Biochemist: Which surface does the binder cover? The target is an Asp23/Gls24 family envelope stress response protein from Bacillota, and the binder a 75-residue minibinder.

Target: MVLKTSGDLGEVTISNNVISEIAGAVATKCYGVVGMASRNKKDGIVNLLKPDSMTKGISITVEEGGVIVEIHLIVEYGININTICKSIVNRVRYTIENTVGIKVNRINVRVEGVRVD

Starting binder: PGPEEIEELIEEALDILQKVYKKNNLTLTIDFNEDEEEYRKSIYKLLKKAEEEIPKDSEEARKAVKKVLEALESQ

Here is the predicted structure of the unmutated complex.
Amino acid sequence: MVLKTSGDLGEVTISNNVISEIAGAVATKCYGVVGMASRNKKDGIVNLLKPDSMTKGISITVEEGGVIVEIHLIVEYGININTICKSIVNRVRYTIENTVGIKVNRINVRVEGVRVD
Amino acid sequence: PGPEEIEELIEEALDILQKVYKKNNLTLTIDFNEDEEEYRKSIYKLLKKAEEEIPKDSEEARKAVKKVLEALESQ
Repeated sequence: MVLKTSGDLGEVTISNNVISEIAGAVATKCYGVVGMASRNKKDGIVNLLKPDSMTKGISITVEEGGVIVEIHLIVEYGININTICKSIVNRVRYTIENTVGIKVNRINVRVEGVRVD
Repeated sequence: PGPEEIEELIEEALDILQKVYKKNNLTLTIDFNEDEEEYRKSIYKLLKKAEEEIPKDSEEARKAVKKVLEALESQ
């Protein structure tokens, strides 16, 4: 799925994978984030994704006027979850909008688990 | 209770639930939404599920969860 923008030279096509890679790179650098996550539908086990597969924890939905980004991650134990999620949302939105030049209409974060030591 | 008080109650309940879920090998999943109304709906659903999942003798956790549920239901 792609989003188009118009400019002097015509339309620019942006792939969902580019948006997902940016979202994953930004989210994993936020304080308190262990990494991106996916949940196995058959057994419900949450897997911490390796860096080369981070986009599996990110879903992009294209709608009129922008995109919706859904981020699945694991966070550190004992972290203020509301504060961390707000920080992730702000940084991901800022980076995507300023790097890609598209509007982000909404960012949803699913904390799939809290890492225990 | 006001919006800031409800947020503090939610965070307190989540802090306590992290400990209880860890102790009982349960996974705590939280759906954060930028829309405050949608976030509160997801928290309500999570806490109702927690009442079923946590041990019956988890008095501190049950009290914290109940405080949030009552605050949300009074909205």

Structural biologist: It covers an exposed strand and a neighbouring helix. The binder's strand pairs with target Val109 and Val111, while its first helix lies along the target's Tyr77 to Asn82 stretch. Apart from Arg39, every target residue we discuss is numbered above 70, and every binder residue below 40. All structures and outcomes here come from computation, with nothing measured. Each step makes one swap in the current lead, initially the starting binder.

Biochemist: Tell me what E34S does to predicted affinity.

Structural biologist: Lowers it. Glu34, in the loop after the binder's strand, rests against target Val89 and forms a salt bridge with Arg93. Serine still hydrogen-bonds to the Ile107 backbone but loses those contacts, probably for lack of reach and charge.

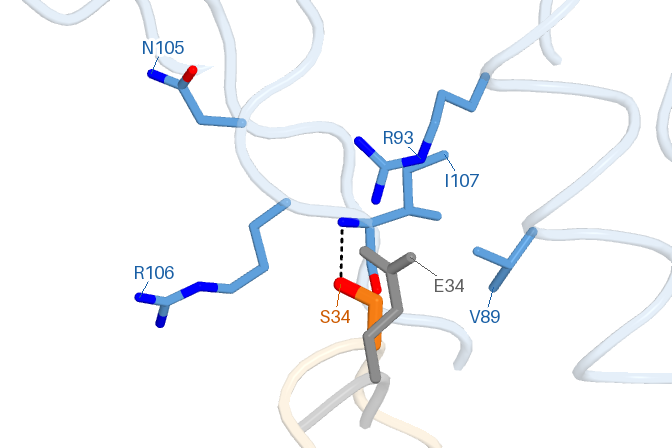
E34S near target Val89, Arg93 and Ile107, with the old side chain gray, the new one orange and target residues blue. Dashes in these pictures mark polar contacts in a single prediction; the text follows the consensus of the predictions, so the two can differ.

Biochemist: Does E11F, in the first helix, improve or worsen modelled binding?

Structural biologist: Worsens it. Phenylalanine still lies against target Asn80, but its ring cannot replace the glutamate's hydrogen bond to the Asn82 backbone. This spot seems to prefer a polar partner.

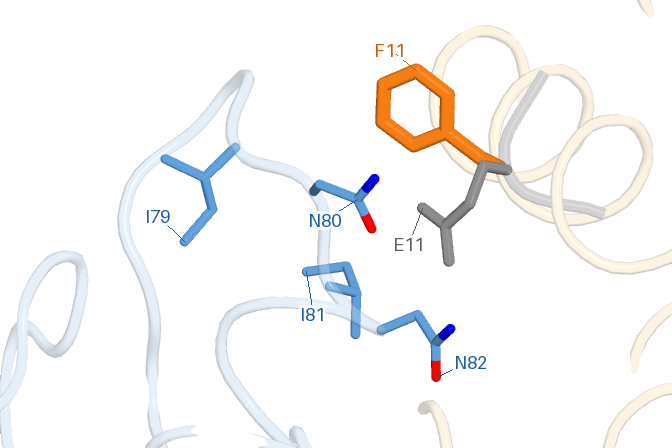
E11F beside target Asn80 and Asn82.

Biochemist: How would you describe the predicted impact of Q18L, further along that helix?

Structural biologist: Negligible, most likely. Gln18 contacts target Tyr77 and hydrogen-bonds to the Gly78 backbone. Leucine trades these for a hydrophobic contact with Val114, perhaps an even exchange.

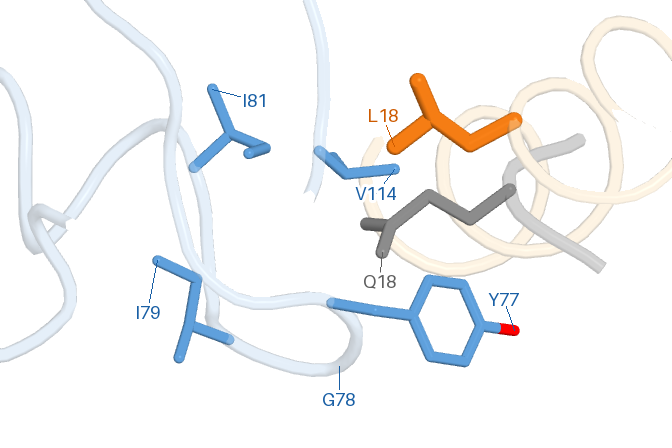
Q18L among target Tyr77, Gly78 and Val114.

Biochemist: Describe the computed binding consequence of T27S.

Structural biologist: None. This loop threonine only grazes target Glu112 and Gly113, and serine is similarly distant from Arg39 and Glu112. The missing methyl apparently does little.

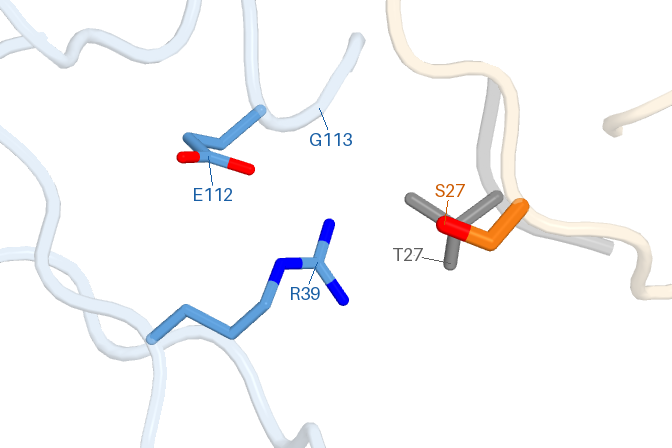
T27S near target Arg39, Glu112 and Gly113.

Biochemist: Relative to the current lead, is F32L predicted to be tighter or looser?

Structural biologist: Far looser. Phe32, on the binder's strand, nestles among target Cys85, Lys86, Val89 and Val109. With leucine, the prediction finds no reliable placement for the binder, so I can't describe new contacts. Hydrophobicity alone seems insufficient here.

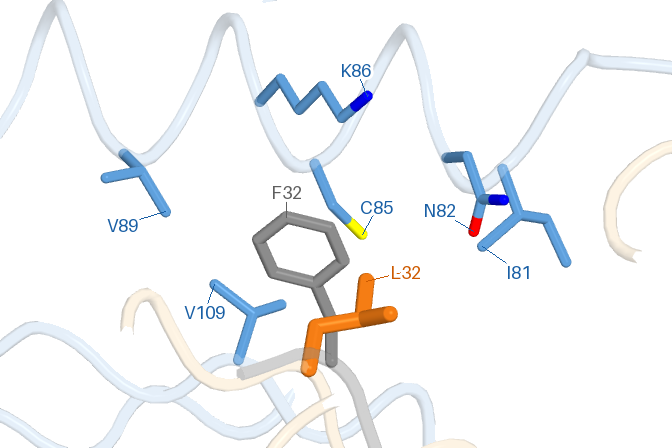
F32L with target Cys85, Lys86, Val89 and Val109.

Biochemist: What does E7K do to expected affinity?

Structural biologist: Leaves it about unchanged. Glu7, early in the first helix, hydrogen-bonds to target Asn82 and forms a salt bridge with Lys86. Lysine loses both and puts like charges together. That the design tolerates this suggests the original contacts contribute little.

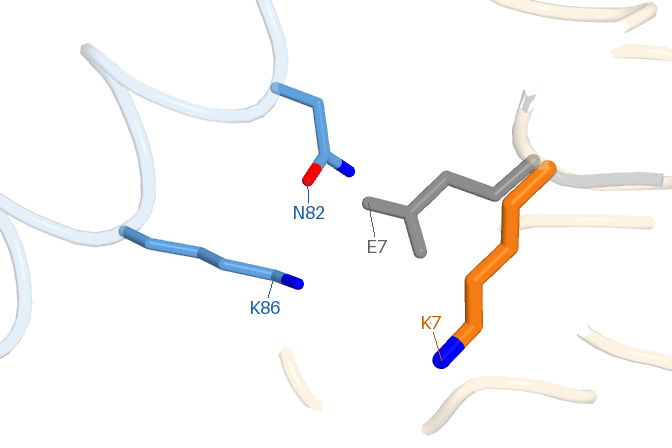
E7K beside target Asn82 and Lys86.

Biochemist: Can you tell me whether E34N improves or worsens predicted binding?

Structural biologist: Worsens it greatly, and the binder's placement becomes uncertain. Asparagine is shorter than glutamate and neutral, so it cannot form the salt bridge with target Arg93. The contacts don't explain why it fares worse than serine.

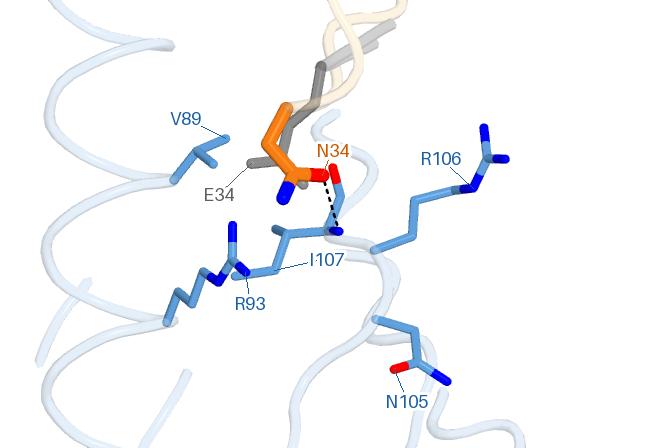
E34N near target Val89, Arg93 and Ile107.

Biochemist: And the modelled impact of E7D?

Structural biologist: Negligible, most likely. Aspartate keeps the charge but loses target Asn82 and Lys86, making no consistent contact at all. Like the lysine result, this suggests position 7 is dispensable for binding.

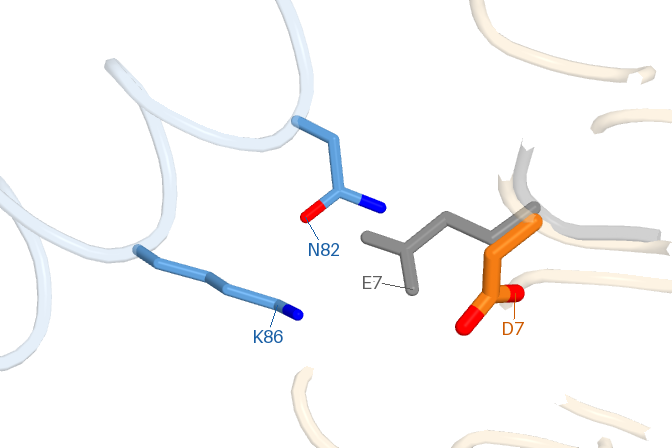
E7D with target Asn82 and Lys86.

Biochemist: Give me a verdict on the predicted effect of F32V.

Structural biologist: Decline. Valine keeps the backbone pairing with target Val109 and touches Cys85, but loses the ring's packing against Lys86, Val89 and Val109. It probably underfills the site, though the contacts don't show why it suffers less than the larger leucine.

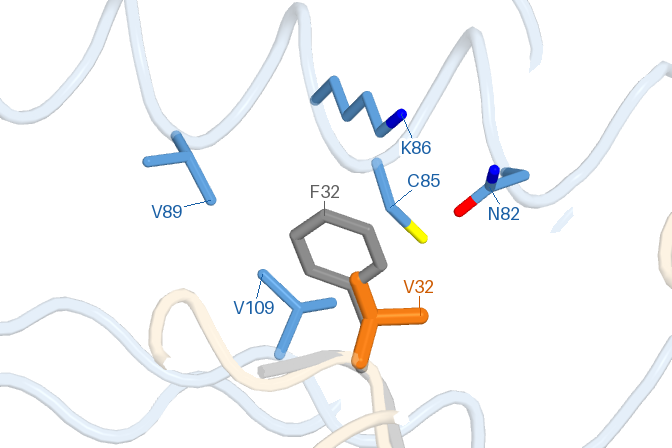
F32V among target Cys85, Lys86, Val89 and Val109.

Biochemist: Is Y39H, in the binder's second helix, modelled as tighter or looser?

Structural biologist: Neither; it roughly matches the current lead. Tyrosine only brushes target Asn82. Histidine hydrogen-bonds to it, but binder Glu7 loses its own bond to that residue, so the changes may cancel. The starting design remains the lead.

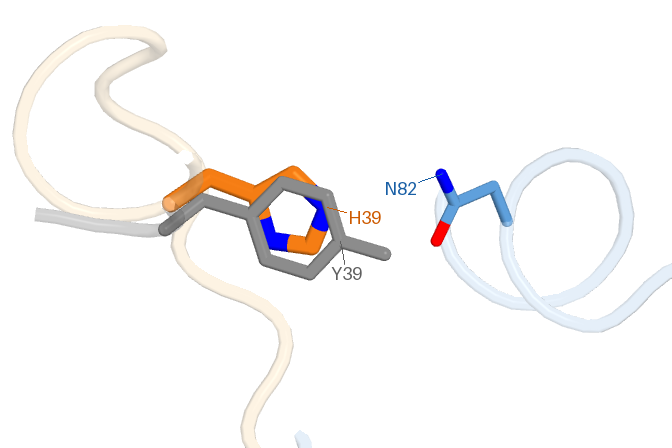
Y39H next to target Asn82.

Biochemist: Tell me what E11D does to computed affinity.

Structural biologist: Raises it. Glutamate lies against target Asn80 and bonds to the Asn82 backbone, whereas aspartate hydrogen-bonds to Asn80 itself. Binder Gln18 also gains contacts with target Ile79 and Ile81, though those appear in some unimproved variants too. The shorter acid may simply fit this spot better. E11D is carried forward into the current lead.

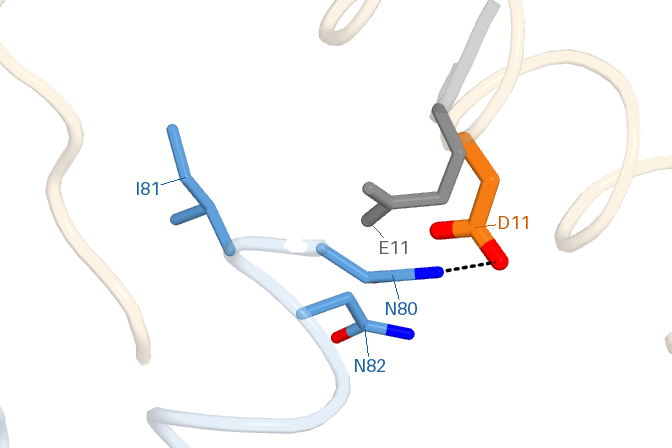
E11D with target Asn80, Ile81 and Asn82.

Biochemist: Does E34L improve or worsen expected binding?

Structural biologist: Worsens it greatly. Leucine keeps the contact with target Val89 but loses the Arg93 salt bridge and the hydrogen bond to Ile107. Elsewhere, binder Asp11 lets go of Asn80. Serine, asparagine and leucine all lack glutamate's charge, which points to the salt bridge as important.

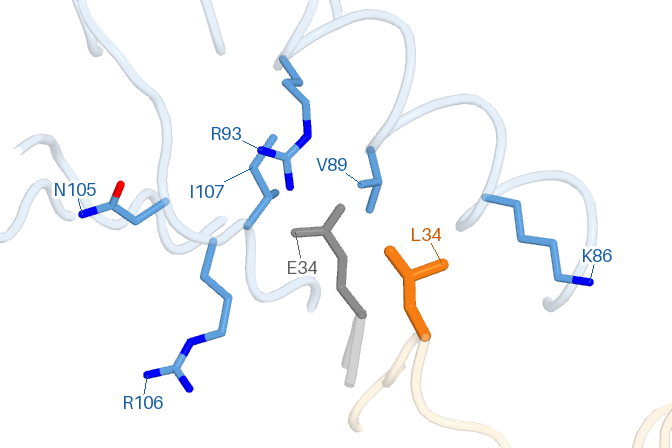
E34L near target Val89, Arg93 and Ile107.

Biochemist: How would you describe the predicted impact of L28V?

Structural biologist: Strongly negative, most likely. Leu28, in the loop before the binder's strand, only skims target Ile81 and the Val111 to Val114 stretch. Valine also makes little contact, but binder Gln18, Thr29 and Ile30 lose theirs with target Ile79, Glu112 and Val111, respectively. Leucine may hold its neighbours in position.

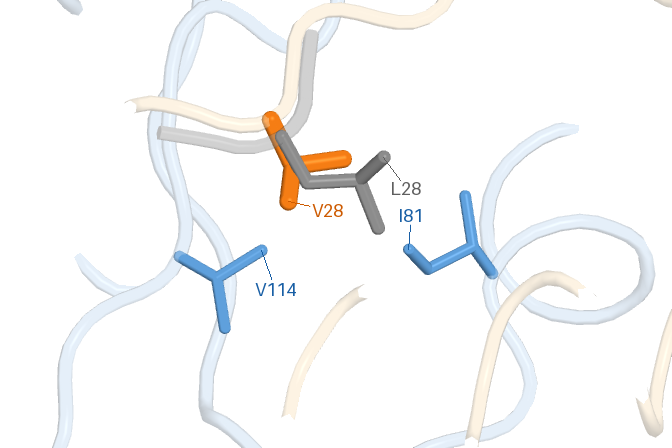
L28V beside target Ile81 and Val114.

Biochemist: What is the modelled consequence of D11N?

Structural biologist: Decline. Asparagine is about the size of aspartate, yet it loses the hydrogen bond to target Asn80 and only grazes Asn80 and Asn82. Shortness alone seems inadequate without the carboxylate, a stronger hydrogen-bond acceptor.

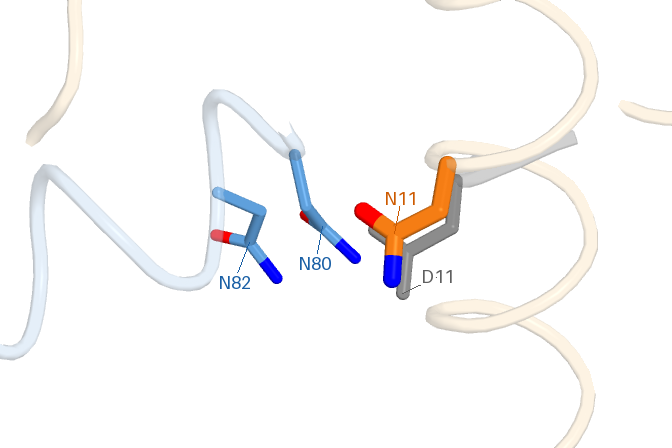
D11N beside target Asn80 and Asn82.

Biochemist: Against the current lead, is K19L predicted to bind more tightly or loosely?

Structural biologist: More loosely. In this lead, Lys19 on the first helix has only a glancing contact with target Tyr77. Leucine sits properly against that ring, so the contacts don't explain the decline.

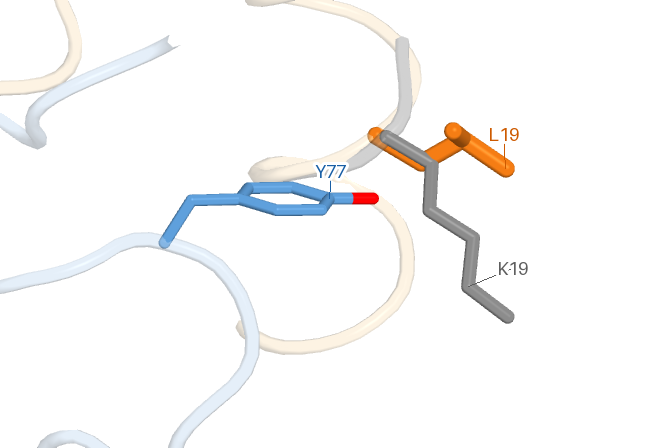
K19L next to target Tyr77.

Biochemist: What does F32Q do to computed affinity?

Structural biologist: Lowers it sharply. Glutamine keeps the backbone pairing and contacts target Cys85 and Val109, but loses Lys86 and Val89. Binder Ile30 also slips off Val111. A polar amide probably suits this largely hydrophobic site poorly, and like leucine and valine it lacks the broad ring.

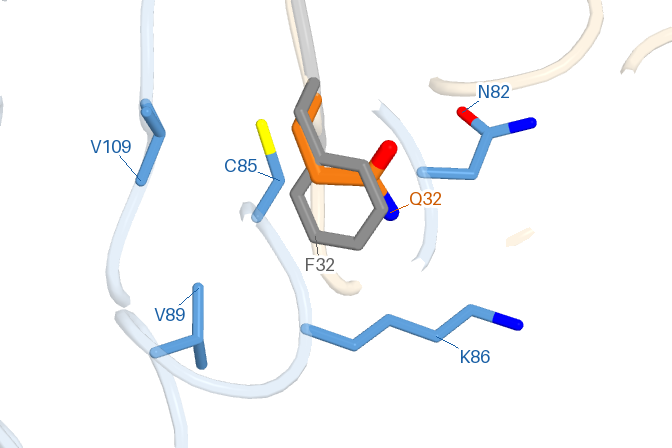
F32Q among target Cys85, Lys86, Val89 and Val109.

Biochemist: Does L28I improve or worsen predicted binding?

Structural biologist: Worsens it, though less than valine does. Isoleucine makes firmer contact with target Val114 than leucine, but binder Thr29 loses its bond to the Glu112 backbone. Both replacements branch next to the backbone, which may disturb this loop.

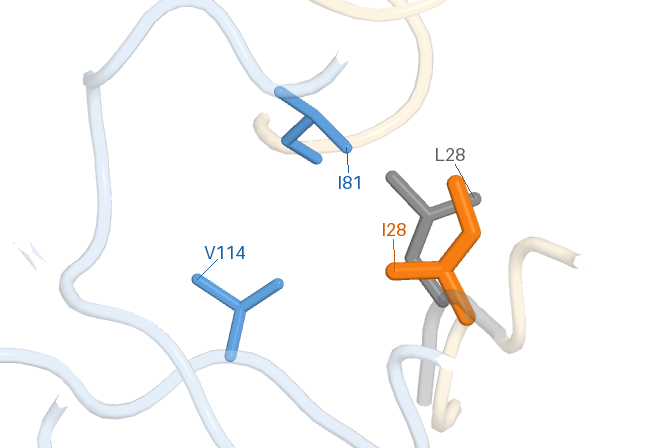
L28I with target Ile81 and Val114.

Biochemist: How would you describe the expected impact of T29R?

Structural biologist: Positive, most likely. Thr29, in the same loop, touches target Arg110 and hydrogen-bonds to Arg39 and the Glu112 backbone. Arginine instead lies along Arg39 and Glu112 and forms a salt bridge with Glu112, which plausibly outweighs the nearby like charge of Arg39. Binder Phe32 and Asn33 also gain hydrogen bonds to target Arg110, while Asn33 releases Asn108. This swap joins the current lead.

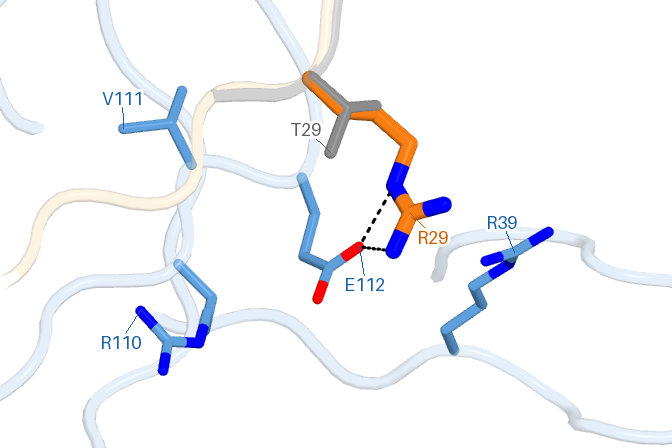
T29R with target Arg39, Arg110 and Glu112.

Biochemist: Which design comes out best overall?

Structural biologist: The one carrying E11D and T29R. It is predicted to bind far better than the start, and its interface is modelled with confidence.

Final binder: PGPEEIEELIDEALDILQKVYKKNNLTLRIDFNEDEEEYRKSIYKLLKKAEEEIPKDSEEARKAVKKVLEALESQ

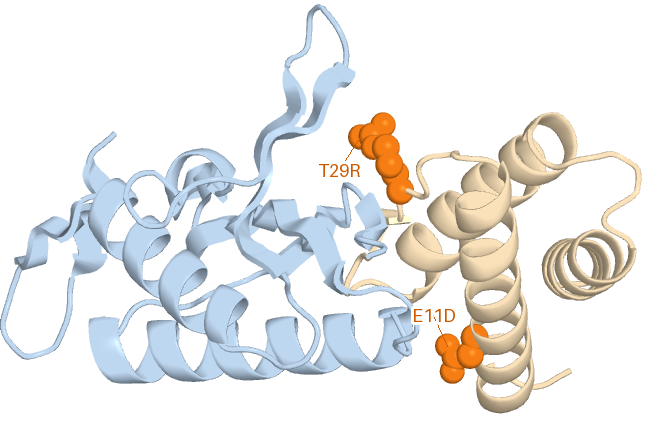
The final complex, with the target pale blue, the binder pale orange and the side chains that differ from the start as orange spheres.

Biochemist: So what does this target want from a binder?

Structural biologist: The predictions favor a strand paired with target Val109 and Val111, carrying phenylalanine at position 32 against Cys85, Lys86 and Val89. They also favor glutamate at 34 for target Arg93, aspartate at 11 for Asn80, arginine at 29 for Glu112, and leucine at 28, apparently to support the loop.

They disfavor smaller or polar side chains at 32, neutral ones at 34 or 11, valine or isoleucine at 28, and leucine at 19. Positions 7, 18, 27 and 39 tolerate the swaps tried, so a contact seen in a model need not be one that predicted binding depends on.